# Designing a minibinder for a thioredoxin-like protein

The target is a thioredoxin-like fold domain-containing protein from Bacteroidota, possibly one domain of it.

Target sequence: MIILTFLIIQCKQSREENNSISKNLSIKKNILEQQKKSIRGKKIKSLSDILEDSLKTSNKTIFLYNGFDCGTCIDVGYEISKKIDSLNKSKKVYIISTSANIGRDQLKNSYIDYVYNDEKDLIRKELKFIYTPVFLRLDIEGSIKNVFFPNYNRDFKAEENFILKCVSK

Starting binder, 77 residues: MEEALRLFSELQRALDEGRPEDVRRVAAEMVALYAEAARRGDRELMELLRIFVTYAAAKDPGAFDIRDLERARRAAQ

Predicted complex (target, then binder):
Amino acid sequence: MIILTFLIIQCKQSREENNSISKNLSIKKNILEQQKKSIRGKKIKSLSDILEDSLKTSNKTIFLYNGFDCGTCIDVGYEISKKIDSLNKSKKVYIISTSANIGRDQLKNSYIDYVYNDEKDLIRKELKFIYTPVFLRLDIEGSIKNVFFPNYNRDFKAEENFILKCVSK
Amino acid sequence: MEEALRLFSELQRALDEGRPEDVRRVAAEMVALYAEAARRGDRELMELLRIFVTYAAAKDPGAFDIRDLERARRAAQ
């Protein structure tokens, strides 16, 4: 009697928690998917100024973050960037920070290549302050073709699919 | 978590009804909740609020600036 009542209450509480978690995940997913759609196909006009070379925009991948973003998500972004670079040297990832604290995250991740600084936050302004950290894969014309948000809750299949798109010839 | 969802519902209504004073008020409440989440290390709530503010900033850039969250986090430390 008492044991059965307790088990029923526990089951109801677990179902209510799962429903709330599912609703929260759905809301976050919907917002982020809308942001991807809103910027897909756009060119990033400020990018050539920040990279100091307009030729760097064609068929490249951009990793954009702010130092106040989720720290473990930034670390995932650096990990993915290193993997892309190791798989295809000609498709090097361009890492861009929108904060003055570039050295902290670069040192933490043992990243030996150059990290660019968007001091005026021009890229996020141009893209209506989309969520960061974010990967932006550019096509041959420099238009955004794929958008991927690295996260501490790893989806390794989604990461692998994105990496394969970045390194494909 | 429930408070962030309530604030997001208020935000969506204020945006849909064109009430900029309410948008700005909700923005301030979200910034305050973010600072509280940062102080206690609530990573999931911080992520949710940053996503909500980016949504708001895309619809009303004058009322919302993601950099307000960045400043609030710095001040909370």
């Amino acid at each position: 009697m008492i044991i059965l009542t307790f088990l029923i209450i526990q089951c109801k509480q677990s179902r209510e928690e799962n429903n709330s978690i599912s609703k929260n995940l759905s809301i976050k997913k919907n917002i982020l998917e809308q942001q991807k759609k809103s910027i897909r196909g756009k060119k990033i006009k400020s990018l050539s100024d920040i990279l100091e070379d307009s030729l760097k925009t064609s068929n490249k991948t951009i990793f954009l973050y702010n130092g106040f973003d989720c720290g473990t998500c930034i670390d995932v972004g650096y990990e993915i960037s290193k993997k892309i670079d190791s798989l295809n040297k000609s498709k090097k990832v361009y890492i861009i920070s929108t904060s003055a604290n570039i050295g902290r995250d670069q040192l933490k991740n043992s990243y030996i290549d150059y990290v660019y600084n968007d001091e005026k936050d021009l890229i996020r302004k141009e893209l209506k302050f989309i969520y960061t950290p974010v990967f932006l894969r550019l096509d041959i014309e420099g238009s955004i073709k794929n958008v991927f948000f690295p996260n501490y809750n790893r989806d390794f299949k989604a990461e692998e699919n994105f990496i394969l798109k970045c390194v494909s010839k | 978590m429930e408070e962030a969802l309530r604030l997001f519902s208020e935000l969506q209504r204020a945006l849909d009804e064109g009430r900029p004073e309410d948008v700005r008020r909700v923005a301030a409440e979200m910034v305050a909740l973010y600072a509280e989440a940062a102080r206690r290390g609530d990573r999931e709530l911080m992520e949710l609020l940053r996503i909500f503010v980016t949504y708001a900033a895309a619809k009303d850039p004058g009322a919302f600036d993601i950099r307000d969250l960045e400043r609030a986090r710095r001040a909370a430390q």

One side of the site is a target helix bearing N24, I27, K28, I31, L32 and Q35. The other is largely loops, which present the aromatic F68, F129, Y131 and Y152 among charged residues such as D69 and R124. The binder meets this surface with helices 1, 3 and 4.

All structures and binding effects here are computed estimates, still to be confirmed by experiment. Each step alters the current lead, the best design so far.

## Step 1: M1→H

Q: Binder M1, in the opening loop, rests against target N24. Which is predicted to bind more tightly, the M1→H variant or the starting design?

A: The starting design, which remains the current lead. Histidine only grazes N24, perhaps because its rigid ring follows the surface less easily than flexible methionine.

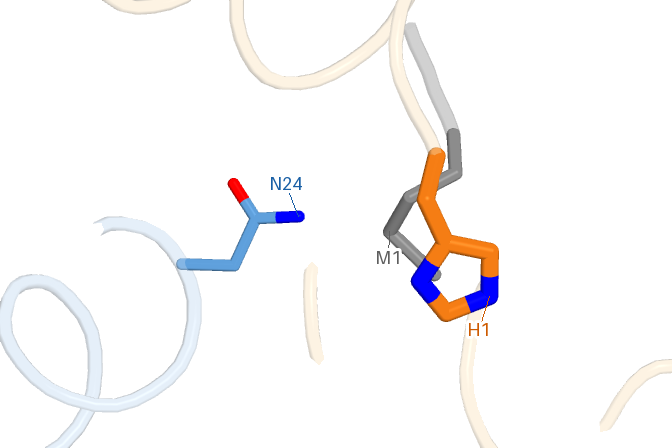
Close-up of M1→H with target N24, showing the old side chain in gray, the new one in orange and the target in blue. Only one of the repeated predictions is pictured each time, with dashes for its possible hydrogen bonds; the text goes by what most predictions agree on, which may be fewer bonds.

## Step 2: E47→K and E70→L

Q: Binder E47, in helix 3, forms a salt bridge with target K28 and hydrogen bonds with N151 and Y152. Binder E70, in helix 4, lies against target F68 and pairs with R124. Is replacing them with lysine and leucine expected to increase affinity?

A: No, a large decrease is expected, and the pair is dropped. The variant has no reliable binding pose. Losing two salt bridges and putting a positive charge near K28 could explain this, though the substitutions cannot be judged separately.

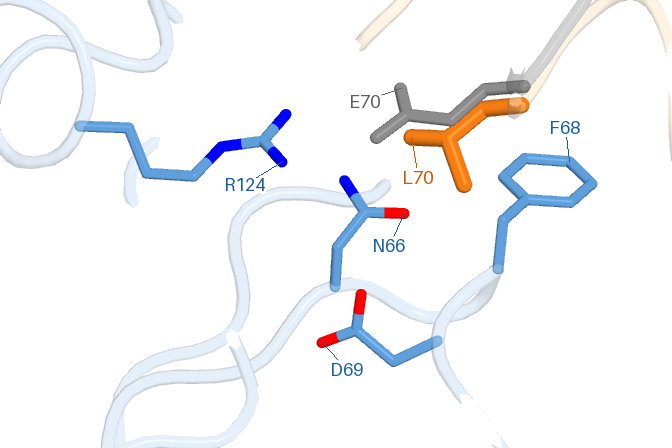
Close-up of E70→L, laid onto the earlier pose, with target N66, F68, D69 and R124.

## Step 3: A58→N

Q: Binder A58, in helix 3, only brushes target K128. Imagine asparagine in its place: how would predicted affinity compare?

A: It is higher, and this becomes the current lead. N58 hydrogen-bonds to the backbone of K128, which alanine's methyl group cannot do. Binder R73 also gains a hydrogen bond to the backbone of target D69, and binder R67 is no longer close to the like-charged target K125. Any of these may contribute.

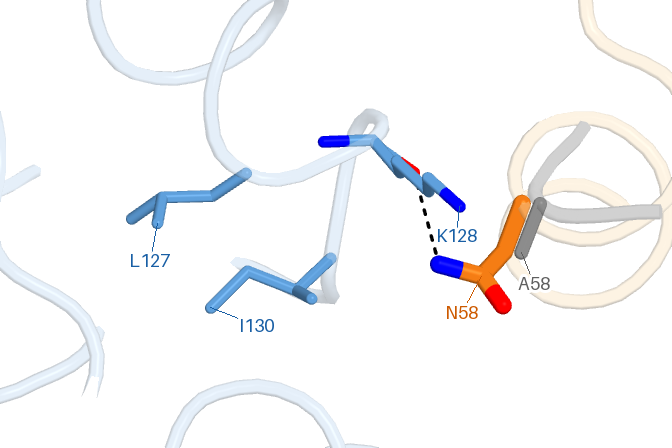
Close-up of A58→N with target L127, K128 and I130.

## Step 4: I66→V

Q: Binder I66, in helix 4, sits against target F129. Could you say whether I66→V is predicted to be favourable?

A: It is strongly unfavourable in the prediction, so I66 stays. No dependable pose emerges. Valine is one carbon shorter and may fail to fill the space beside the aromatic ring.

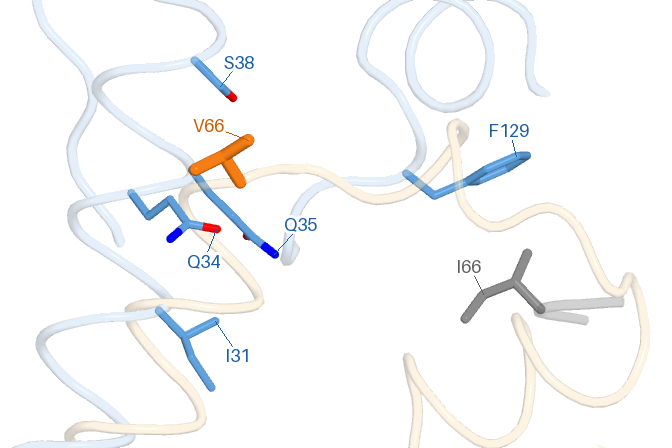
Close-up of I66→V, laid onto the earlier pose, with target I31, Q34, Q35, S38 and F129.

## Step 5: N58→S

Q: Binder N58 hydrogen-bonds to the backbone of target K128. Would N58→S hurt the binder's modelled grip?

A: No, binding should hold about steady, and the current lead keeps N58. Serine hardly reaches K128, which suggests that this hydrogen bond is not the whole explanation for asparagine's advantage over alanine.

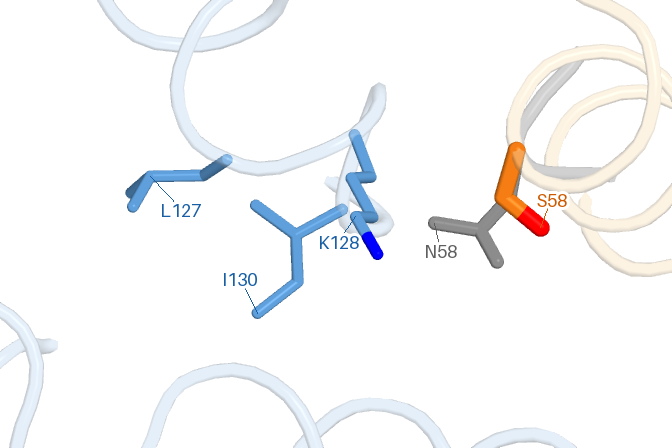
Close-up of N58→S with target L127, K128 and I130.

## Step 6: I66→L

Q: Binder I66 contacts the ring of target F129. Compare the I66→L variant with the current lead: which is predicted to bind more tightly?

A: Neither; they look equivalent, and I66 remains. Leucine preserves the F129 contact. Taken with valine, this suggests that side-chain size matters more here than the branching pattern.

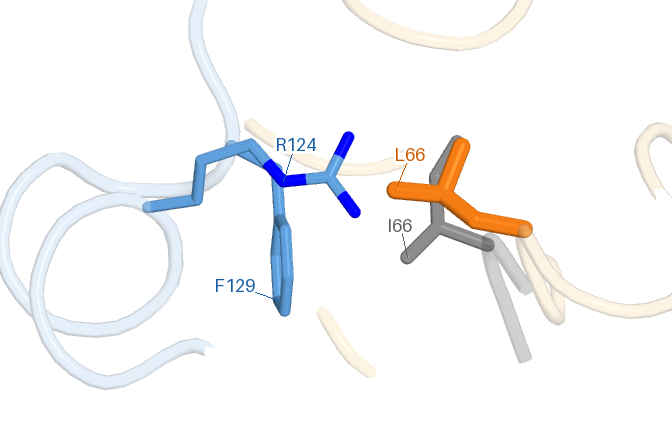
Close-up of I66→L with target R124 and F129.

## Step 7: F8→S

Q: Binder F8, in helix 1, lies across target I27 and I31. Is F8→S expected to increase affinity?

A: No, a steep fall is expected, and F8 is retained. The variant cannot be placed on the target with confidence. Small, polar serine probably leaves the two hydrophobic isoleucines uncovered.

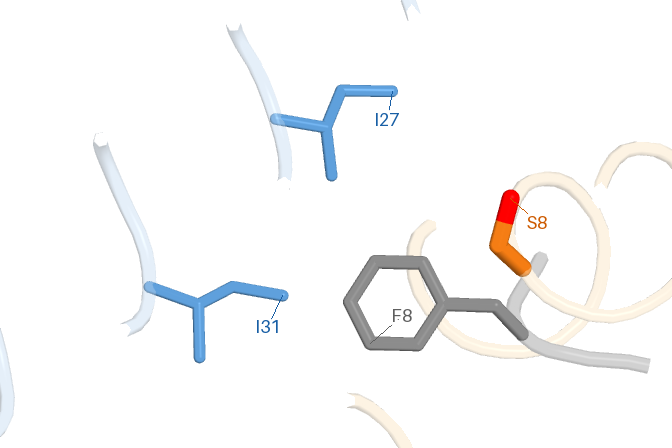
Close-up of F8→S with target I27 and I31.

## Step 8: L5→I

Q: In the current lead, L5 of helix 1 only skims target N24 and I27. Imagine a version differing just by L5→I: how would its predicted affinity compare?

A: It is roughly unchanged, so L5 stays. Isoleucine settles against N24, but a hydrocarbon touching a polar amide probably adds little.

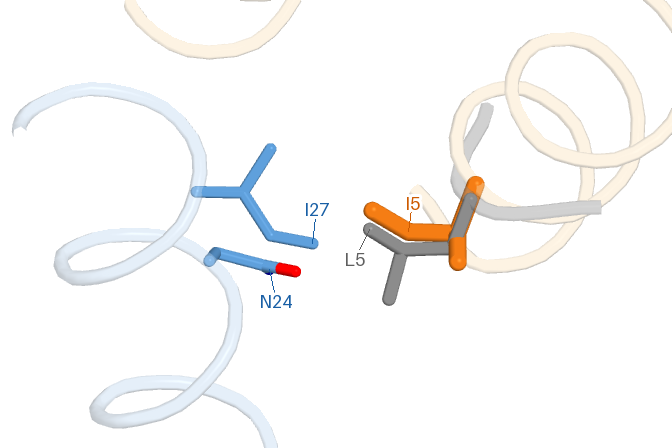
Close-up of L5→I with target N24 and I27.

## Step 9: A14→Y and A27→L

Q: Binder A14, in helix 1, and A27, in helix 2, make no lasting contact with the target. Are A14→Y and A27→L together a favourable change for predicted binding?

A: Yes, and both enter the current lead. Neither new residue engages the target, so contacts do not explain the gain. Better packing within the binder is possible, but neither substitution can be credited alone.

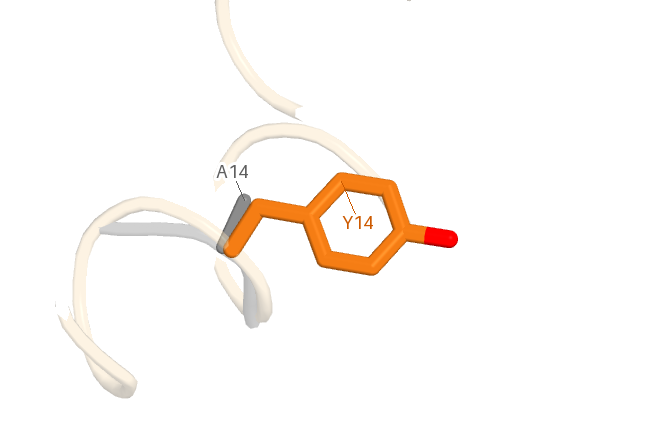
Close-up of A14→Y, with no target residue near enough to draw.

## Step 10: L48→N

Q: Binder L48, in helix 3, leans on target K28. Would L48→N hurt the binder's computed grip?

A: Yes, binding is predicted to weaken, and L48 is kept. Asparagine still touches K28 and adds a hydrogen bond to it, while binder E47 gains one to target Y131. However, E47 loses its salt bridge with K28, and binder R43 comes away from target Y152. The new hydrogen bonds seem a poor trade for these losses.

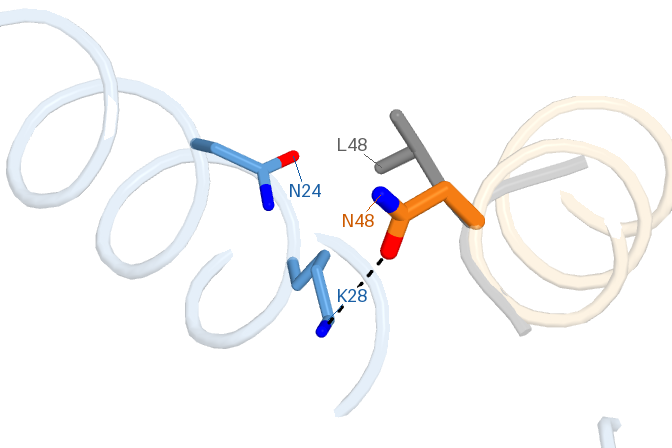
Close-up of L48→N with target N24 and K28.

## Step 11: E44→M and R73→A

Q: Binder E44, in helix 3, grazes target Y152. Binder R73, in helix 4, rests on target F68 and hydrogen-bonds to the backbones of F68 and D69. Which is predicted to bind more tightly, the current lead or a variant with E44→M and R73→A?

A: They look about equal, and neither substitution is adopted. M44 brushes target N24 and Y152, and A73 scarcely meets F68. Binder E47 gains a hydrogen bond to Y152, but R50 loses those to target Y131 and the T132 backbone, and L48 leaves target K28. R73's bonds appear dispensable, unless the methionine compensates.

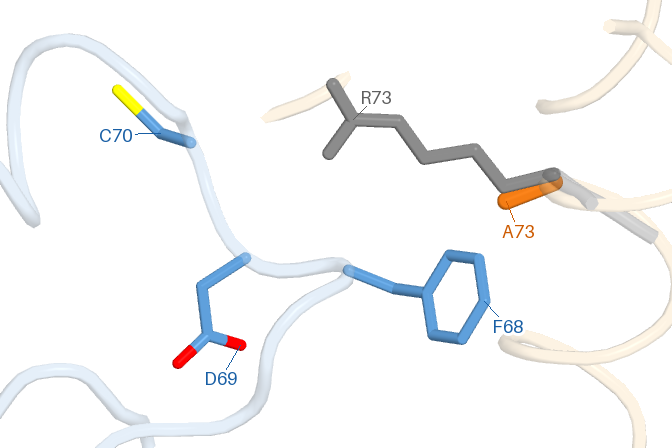
Close-up of R73→A with target F68, D69 and C70.

## Step 12: R74→A

Q: Binder R74, in helix 4, lies against target F68. Is R74→A expected to increase affinity?

A: No real change is expected, and R74 stays. Alanine still contacts F68, so the long, charged end of arginine seems unnecessary here.

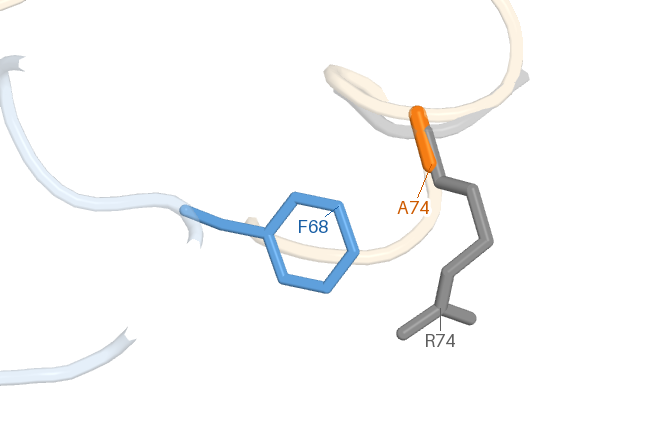
Close-up of R74→A with target F68.

## Step 13: L69→V

Q: Binder L69, in helix 4, has no persistent target contact. Imagine valine there: how would predicted affinity compare?

A: It is much higher, making this the current lead. V69 also has no steady target contact, but the interface changes elsewhere. Binder E47 now nestles against target K28, T54 against I130, and P61 against F129. Meanwhile binder L48 loses its K28 contact, and R50 gives up its salt bridge with target D69 and its packing against Y131. The smaller side chain may let the binder's helices settle into a better fit.

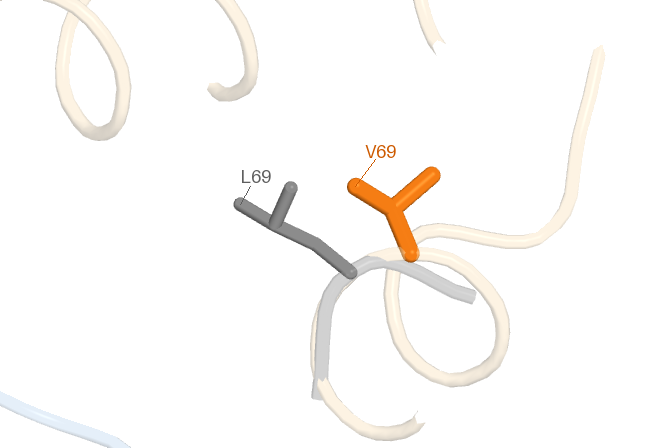
Close-up of L69→V, with no target residue near enough to draw.

## Step 14: L5→F and R67→N

Q: Binder L5 lightly touches target K23, N24 and I27. Binder R67, in helix 4, forms a salt bridge with target D121 but sits near the positive R124. Are L5→F and R67→N predicted to be favourable together?

A: They are neutral in the prediction and are not carried forward. F5 presses against N24 and I27, while N67 gives up both the attraction and the repulsion. Binder L48 regains contact with target K28, E47 stops packing there, and F52 leaves target I27. Gains and losses plausibly cancel.

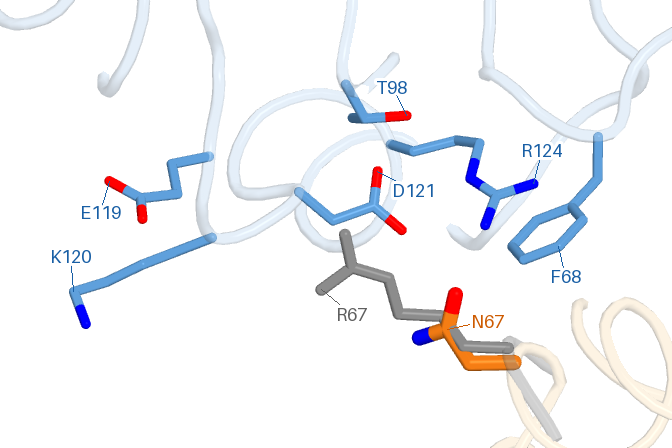
Close-up of R67→N with target F68, T98, E119, K120, D121 and R124.

## Step 15: E47→A and P61→V

Q: Binder E47 packs and forms a salt bridge with target K28, and hydrogen-bonds to N151. Binder P61, in a loop, rests on target F129. Would E47→A with P61→V hurt the modelled grip?

A: Yes, predicted binding is far weaker, and both are discarded. The binder takes a different pose, with A47 just brushing target Y131 and V61 making no stable contact. Losing the charge pair, the proline's rigidity or both could be responsible.

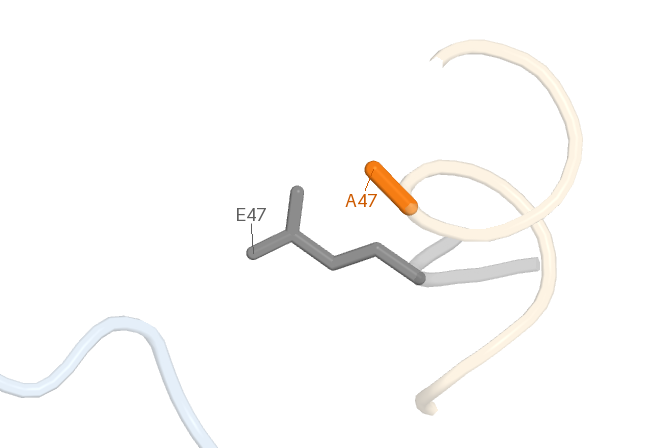
Close-up of E47→A, with the two binders overlaid and no target residue near enough to draw.

## Step 16: N58→P

Q: Binder N58 donates a hydrogen bond to the backbone of target K128. Which is predicted to bind more tightly, the N58→P variant or the current lead?

A: The current lead, by a wide margin, so N58 stays. P58 has no steady target contact and the pose shifts. Binder R43 loses its contacts with target T72 and Y152, and E47 no longer packs against K28. Since serine is tolerated without the hydrogen bond, the likelier cause is that proline distorts helix 3.

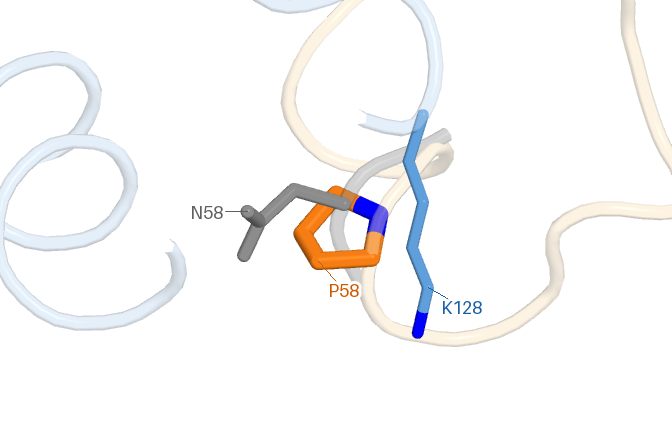
Close-up of N58→P, with the two binders overlaid and target K128 drawn.

## The final design

The best design carries A14→Y, A27→L, A58→N and L69→V. It is predicted to bind far better than the start, with a confidently modelled interface.

Final sequence: MEEALRLFSELQRYLDEGRPEDVRRVLAEMVALYAEAARRGDRELMELLRIFVTYAANKDPGAFDIRDVERARRAAQ

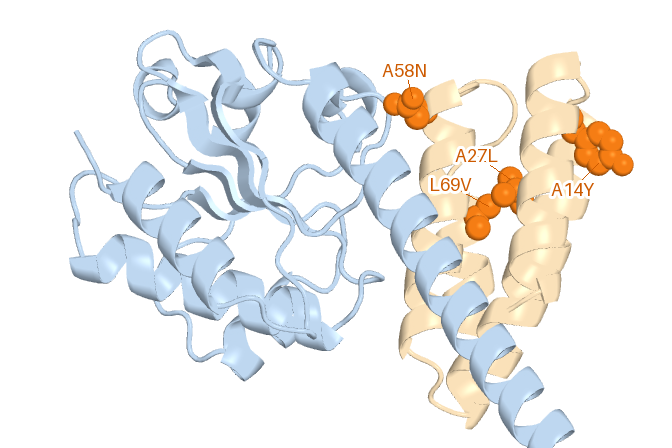
The final complex, with the target in pale blue, the binder in pale orange and the substituted side chains as orange spheres.

## What this target wants

The predictions favour hydrophobic cover for target I27, I31 and L32, supplied by binder F8 and the untested I51, F52 and Y55. Target F129 suits isoleucine or leucine at binder position 66, with A57 and P61 alongside.

Around these patches, the models favour binder glutamates at 47 and 70, facing target K28 and R124, although each is changed only alongside another substitution. Asparagine or serine suits binder position 58, leucine beats asparagine at 48, and methionine beats histidine at 1. Positions 5 and 74 look tolerant. Away from the interface, the predictions favour binder V69 and the Y14 and L27 pair.

They argue against shrinking binder F8 or I66, putting proline at 58, or trading the K28 salt bridge for a neighbouring hydrogen bond.